A threonine sits on a strand in the middle of this binding site, offering both its hydroxyl group and its backbone for hydrogen bonds, with hydrophobic side chains nearby. It belongs to the target, a fibronectin-binding protein from Hyphomicrobiales, and the sequence used here may be just one domain of it.

The target sequence: MKTPVAATLAVMMTCGLAIADPTGTYDVEGMNPDNGRTYHGTVTVRRTGQTYSVVWDIAGSRYIGTGLGATIAGGQYTVGPASADNTTLSIGYVSGRTFGQAFYIQQPDGSWSGIWTYGGSKLVSTEEWYPR

The starting design, a minibinder of 79 residues: NDKEKEIKQIKQFIQIFKKMRKIVKEQKEKYKELVKNPDGLSEEELEEAKQLVKSSQVSIDSNSFMIDLLKEELKEAES

Every structure and effect described here is predicted, with no binding measurements involved.

That threonine is the target's Thr66, and the binder meets it with its second helix. The first helix lies across the target's Leu68, Tyr77 and Val79 and reaches a polar loop running from Thr48 to Thr51. Each candidate is made from the best design so far, called the parent, and compared with it.

What happens when methionine 20, in the binder's first helix, is mutated to asparagine? Predicted binding is weaker. Met20 rests against the target's Leu68, Tyr77 and Val79, whereas the asparagine candidate cannot be placed reliably. A short polar amide is probably a poor match for this greasy patch, and the parent stays.

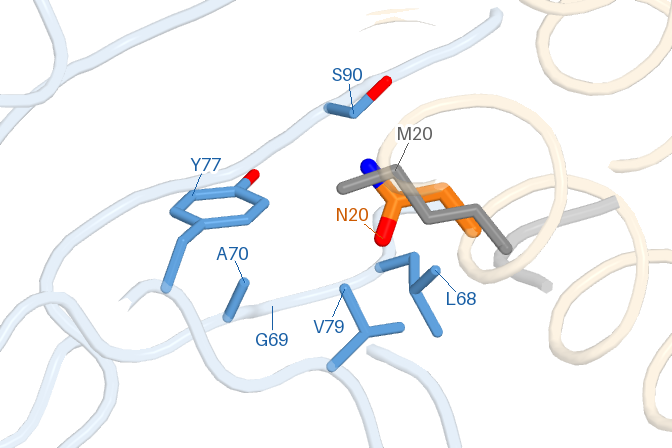
Methionine 20 to asparagine, overlaid on the parent's pose, with the old side chain in gray, the new one in orange and target residues including Leu68, Tyr77 and Val79 in blue. These views use one predicted model apiece and draw its polar contacts as dashes; some don't hold up in repeat predictions, and the text doesn't count them.

How does valine 58 to tyrosine fare in the second helix? It is predicted to weaken binding. Val58 lies against the target's Gly92 and Phe99, and with tyrosine there is no dependable model of the complex. The space over the glycine may suit a compact side chain better than a long aromatic one, so valine remains.

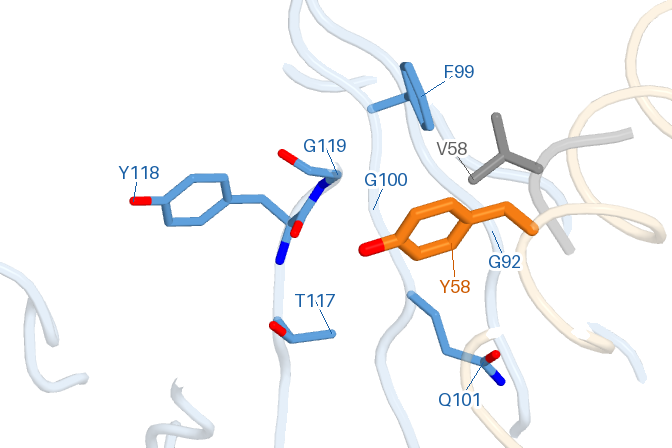
Valine 58 to tyrosine, with target residues including Gly92, Phe99 and Gln101.

What about glutamine 27 to arginine, in the first helix? Predicted binding is reduced. Gln27 hydrogen bonds to the backbone of the target's Gln50 and leans on Thr51. The arginine candidate's placement is uncertain, but a longer, charged side chain plausibly fits this loop less well than a neutral amide. The mutation is dropped.

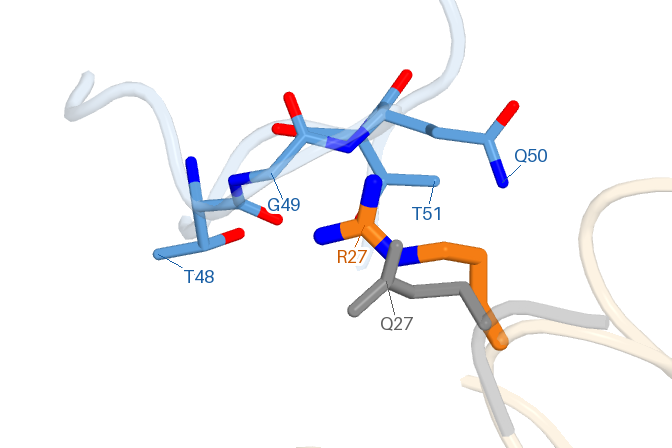
Glutamine 27 to arginine, overlaid on the parent's pose, beside the target's Thr48, Gly49, Gln50 and Thr51.

What does phenylalanine 13 to methionine do, earlier in that helix? It is predicted to be neutral. Either side chain touches Ala6, Leu9, Ala10 and Met13 near the target's N terminus. One hydrophobic residue appears to stand in for the other, and the parent keeps its phenylalanine.

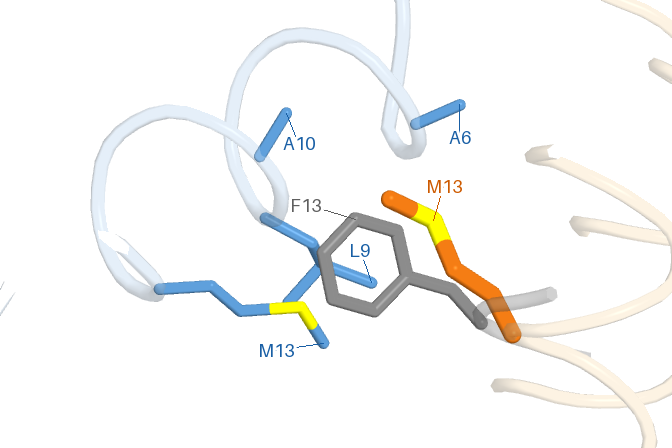
Binder phenylalanine 13 to methionine, with the target's Ala6, Leu9, Ala10 and Met13.

How does methionine 20 to phenylalanine turn out? It is predicted to be deleterious. Methionine's fit against the target's Leu68, Tyr77 and Val79 gives way to an uncertain complex. Since both a polar amide and a hydrophobic ring fall short, the patch may need a flexible shape as well as nonpolar chemistry. Met20 stays.

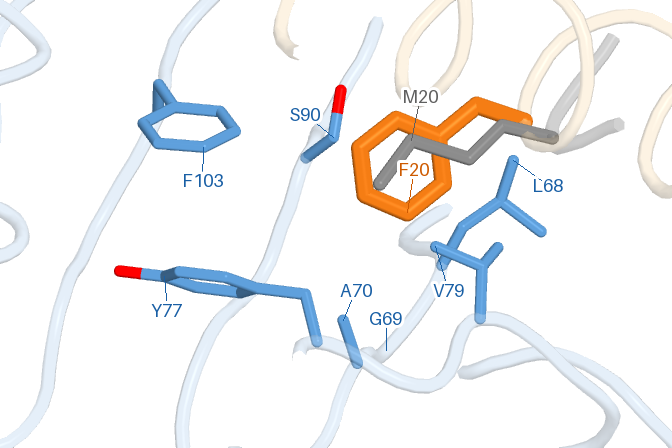
Methionine 20 to phenylalanine, with target residues including Leu68, Tyr77, Val79 and Phe103.

What comes of leucine 52 to tryptophan, in the second helix? The candidate is inferior by the score. Leu52 sits against the target's Ile64, an ordinary pairing of aliphatic side chains. Tryptophan yields no trustworthy placement, perhaps because its double ring keeps the helix from settling onto the strand. Leucine is retained.

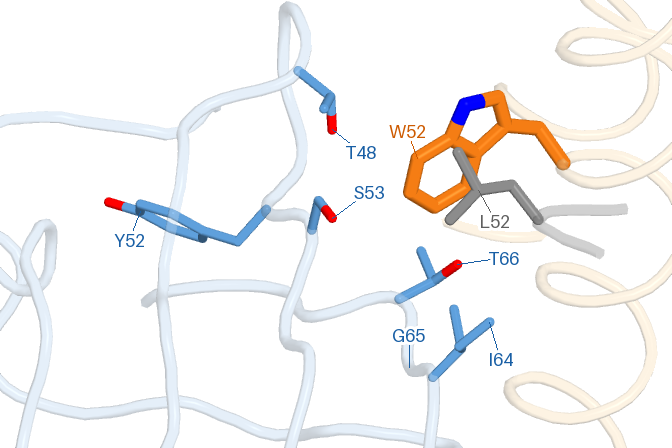
Leucine 52 to tryptophan, with target residues including Ser53, Ile64 and Thr66.

And lysine 30 to glutamate, in the first helix? Predicted binding is much stronger. Lys30 only grazes the target's Gln50, and Glu30 has no consistent partner on the target. Elsewhere, the binder's Gln27 gains hydrogen bonds to the backbone and side chain of target Thr51, and its Glu48 meets target Ile64, while its Ile16 loses touch with target Val79.

The charge reversal may help the helix settle against the loop, though the contacts of position 30 itself do not explain so large a gain. This candidate becomes the parent.

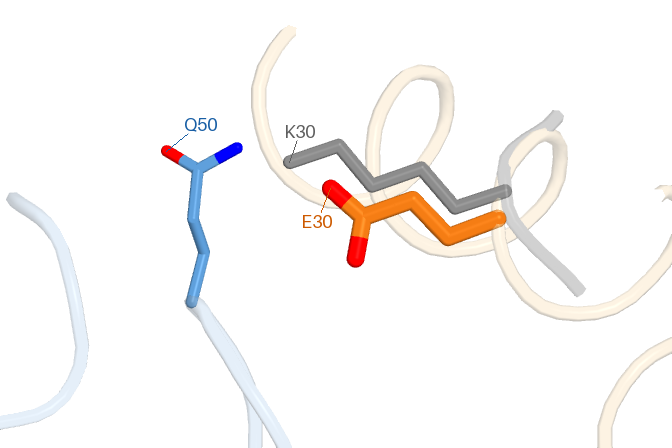
Lysine 30 to glutamate, near the target's Gln50.

What is the effect of glutamate 26 to threonine, one helical turn earlier? Predicted binding is sharply reduced. In the parent, Glu26 hydrogen bonds to the target's Gln50, while the threonine candidate has no reliable bound arrangement. Threonine may be too short to reach, and its branched shape is less comfortable in a helix. Glu26 is kept.

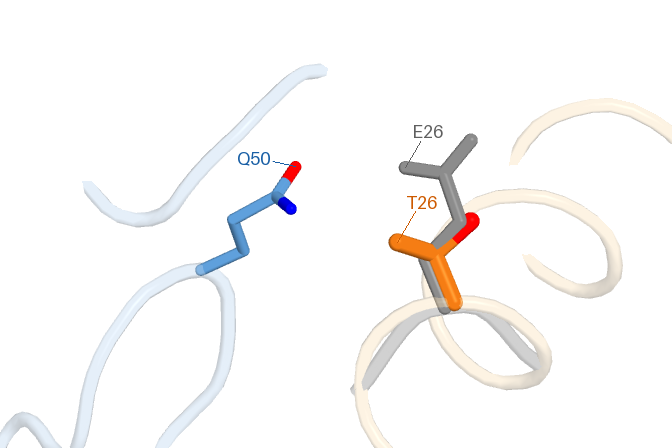
Glutamate 26 to threonine, near the target's Gln50.

How does lysine 19 to glutamate fare, also in the first helix? It is predicted to weaken binding greatly. Lys19 lies along the target's Val79 and hydrogen bonds to its backbone. Glutamate cannot donate a hydrogen bond as lysine does, which may be why this candidate finds no convincing position. The parent stands.

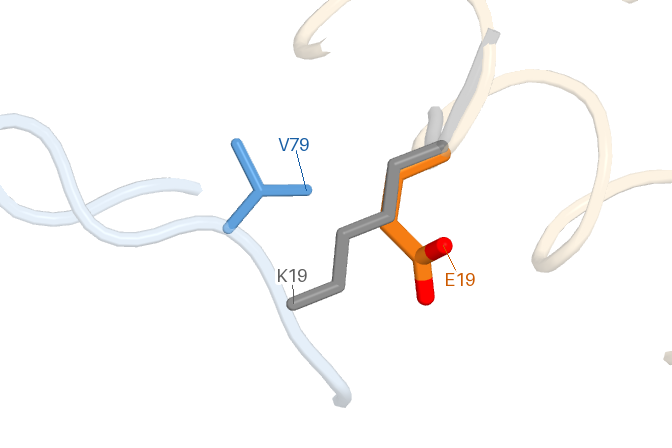
Lysine 19 to glutamate, beside the target's Val79.

What happens with serine 59 to alanine, in the second helix? Predicted binding is improved. Both residues only brush the target's Thr66 and Gly92, though the binder's Val24 regains a contact with target Leu68. Alanine favors helices and has no hydroxyl in need of a partner, and either property could help. Ala59 joins Glu30 in the new parent.

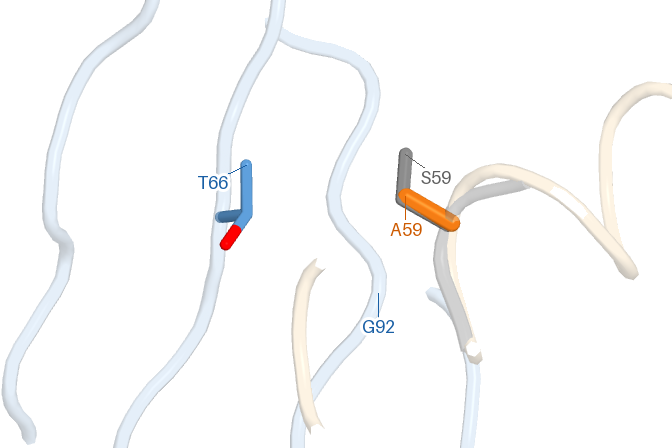
Serine 59 to alanine, with the target's Thr66 and Gly92.

What about glutamate 26 to arginine? It is predicted to be strongly deleterious. The parent's hydrogen bond to the target's Gln50 is replaced by a complex too uncertain to interpret. Taken with the threonine result, this suggests that the position needs glutamate's combination of reach and a negatively charged hydrogen bond acceptor. Glu26 stays again.

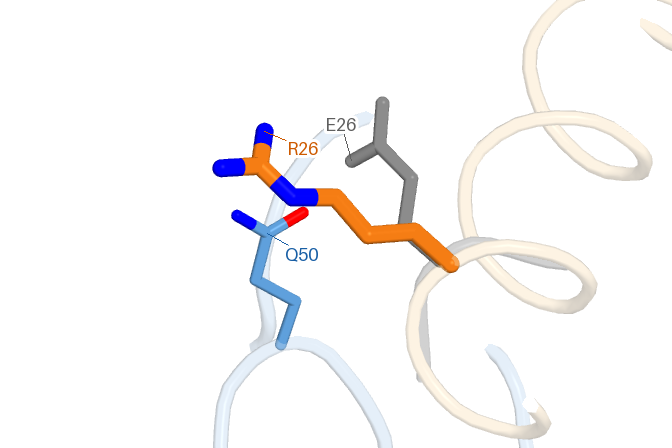
Glutamate 26 to arginine, near the target's Gln50.

How does tyrosine 31 to lysine turn out, late in the first helix? Predicted binding is far weaker. Tyr31 both rests on the target's Thr48 and hydrogen bonds to it, and the lysine candidate cannot be positioned with confidence. A flexible, charged chain probably cannot replace a flat ring that holds its hydroxyl in place. Tyrosine remains.

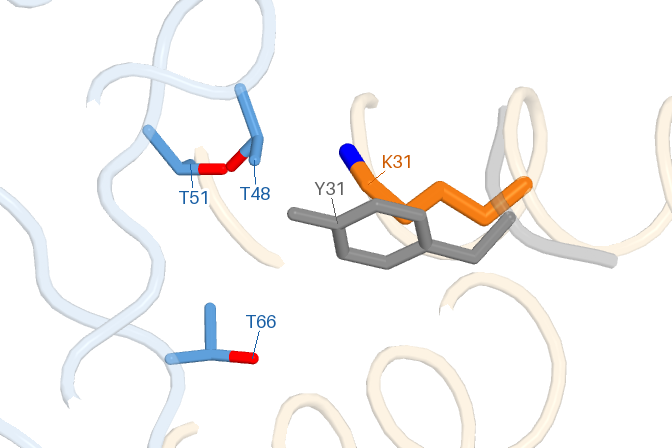
Tyrosine 31 to lysine, with the target's Thr48, Thr51 and Thr66.

What does serine 62 to tyrosine do, in the second helix? It is predicted to strengthen binding greatly. Ser62 touches the target's Gln101 and hydrogen bonds to it, while Tyr62 keeps the contact without the bond. The binder also loses the contact from its Val24 to target Leu68 and a hydrogen bond from its Gln51 to target Arg62.

Those losses offer no explanation for the gain. One reasonable inference is that a broad ring covers Gln101 better than a small hydroxyl, whose hydrogen bond could also be made with water. Tyr62 is carried forward with Glu30 and Ala59.

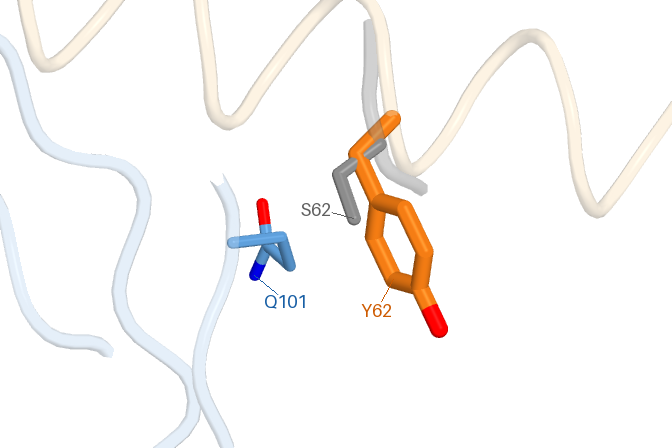
Serine 62 to tyrosine, beside the target's Gln101.

What comes of lysine 19 to arginine? Predicted binding is essentially unchanged. Arginine preserves both the contact with the target's Val79 and the hydrogen bond to its backbone, and the binder's Leu70 picks up target Leu9. Set against the glutamate result, this points to a preference for a long, positively charged donor. The parent keeps lysine.

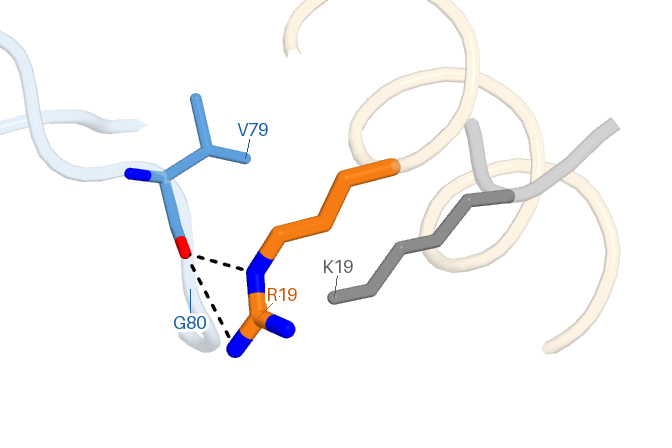
Lysine 19 to arginine, with the target's Val79 and Gly80.

How does tyrosine 62 to threonine fare? The candidate is far inferior by the score. Where tyrosine lies against the target's Gln101, threonine hardly reaches it. The hydrogen bond from binder Gln51 to target Arg62 returns without making up the difference. This supports the idea that covering Gln101 matters, and Tyr62 stays.

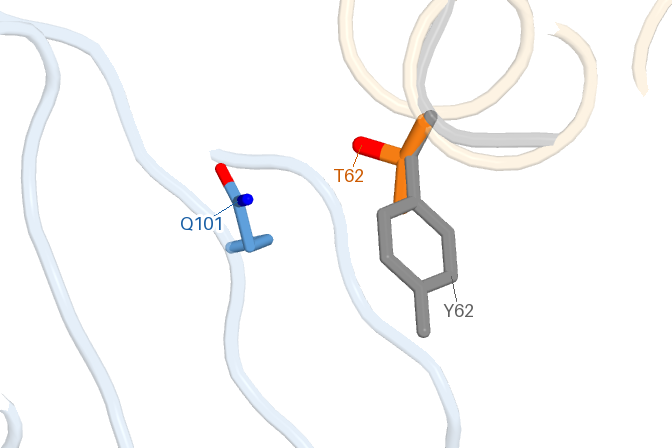
Tyrosine 62 to threonine, with the parent overlaid on the new pose, beside the target's Gln101.

And tyrosine 62 to glutamate? Predicted binding is reduced, though less severely than with threonine. Glu62 still contacts the target's Gln101. The binder's Val24 and Gln51 recover their links to target Leu68 and Arg62, respectively, but its Leu52 loses a backbone hydrogen bond to target Thr66. Glutamate's length may supply only part of what the ring provides, so tyrosine is retained.

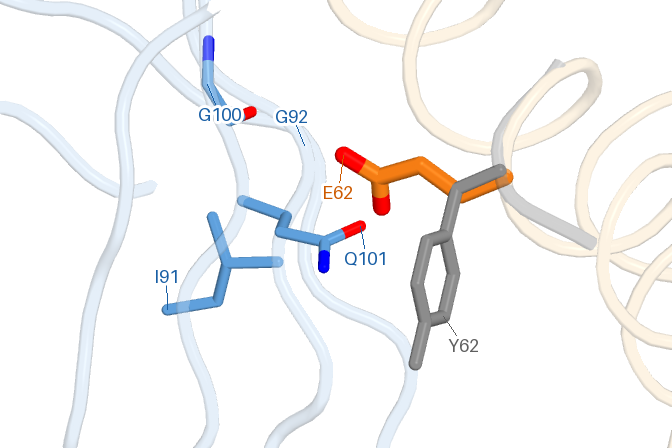
Tyrosine 62 to glutamate, with the target's Ile91, Gly92, Gly100 and Gln101.

What is the effect of glutamine 27 to leucine? Predicted binding is much weaker. In this parent, Gln27 hydrogen bonds to the backbones of the target's Gln50 and Thr51 and to the Thr51 side chain. Leucine's side chain can form none of these bonds, and the candidate's placement is unreliable. With arginine also disfavored, the loop seems to want an amide of glutamine's length, and Gln27 remains.

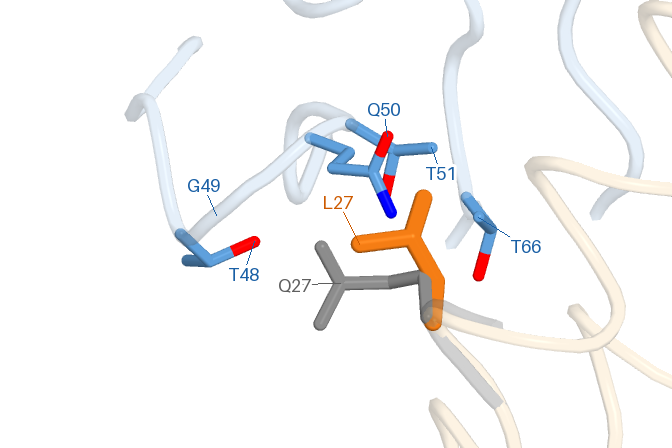
Glutamine 27 to leucine, overlaid on the parent's pose, with target residues including Thr48, Gln50 and Thr51.

What happens with serine 56 to alanine, in the second helix? It is predicted to be neutral. Alanine gives up the side-chain hydrogen bond to the target's Thr66 but keeps the backbone bond and the close contact, while binder Glu48 slips away from target Ile64. The serine hydroxyl therefore looks dispensable, although with no gain the parent stays as it is.

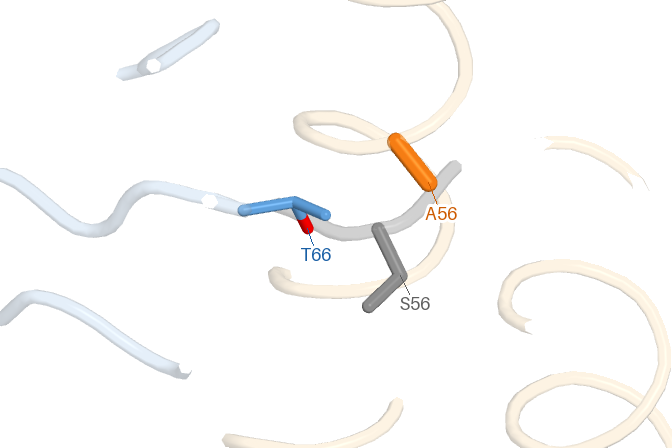
Serine 56 to alanine, beside the target's Thr66.

The best design overall combines lysine 30 to glutamate, serine 59 to alanine and serine 62 to tyrosine. Its predicted binding is far stronger than that of the starting design, and its interface is modelled with confidence.

The final sequence: NDKEKEIKQIKQFIQIFKKMRKIVKEQKEEYKELVKNPDGLSEEELEEAKQLVKSSQVAIDYNSFMIDLLKEELKEAES

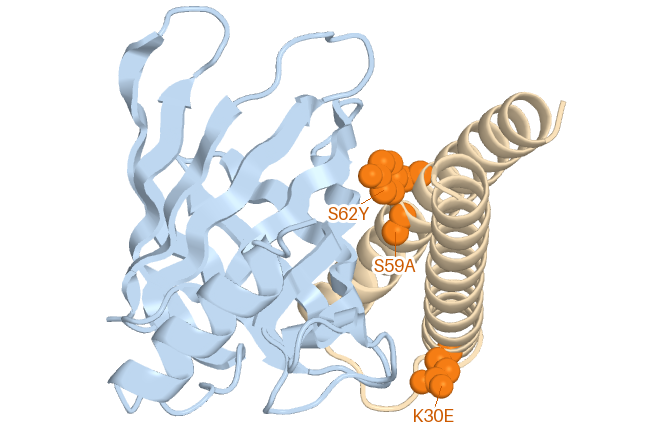
The whole final complex, with the target in pale blue, the binder in pale orange and the mutated side chains Glu30, Ala59 and Tyr62 as orange spheres.

So what does this target want from a binder? Along the first helix, the predictions favor a flexible hydrophobic Met20 against the target's Leu68, Tyr77 and Val79, with lysine or arginine at position 19 to reach the Val79 backbone. They also favor Glu26, Gln27 and Tyr31 as hydrogen bond partners for the target's loop from Thr48 to Thr51. Glutamate is preferred over lysine at binder position 30, despite having no steady contact. The starting design's contacts with the target's N terminus, including those of binder Phe13, are absent from the final interface.

Along the second helix, the predictions favor modest side chains close to the target's strands: Leu52 by target Ile64, serine or alanine at 56 and alanine at 59 by target Thr66, and Val58 by target Gly92 and Phe99. The binder's Ser55 also bonds to Thr66, though no candidate tests it. Position 62 does best with a broad tyrosine ring over target Gln101. The changes to avoid, by these predictions, are large aromatics at 52 or 58, a rigid ring or short amide at 20, a negative charge at 19, a small side chain at 62, and mutations that disturb the hydrogen bonds from 26, 27 and 31 to the target's loop.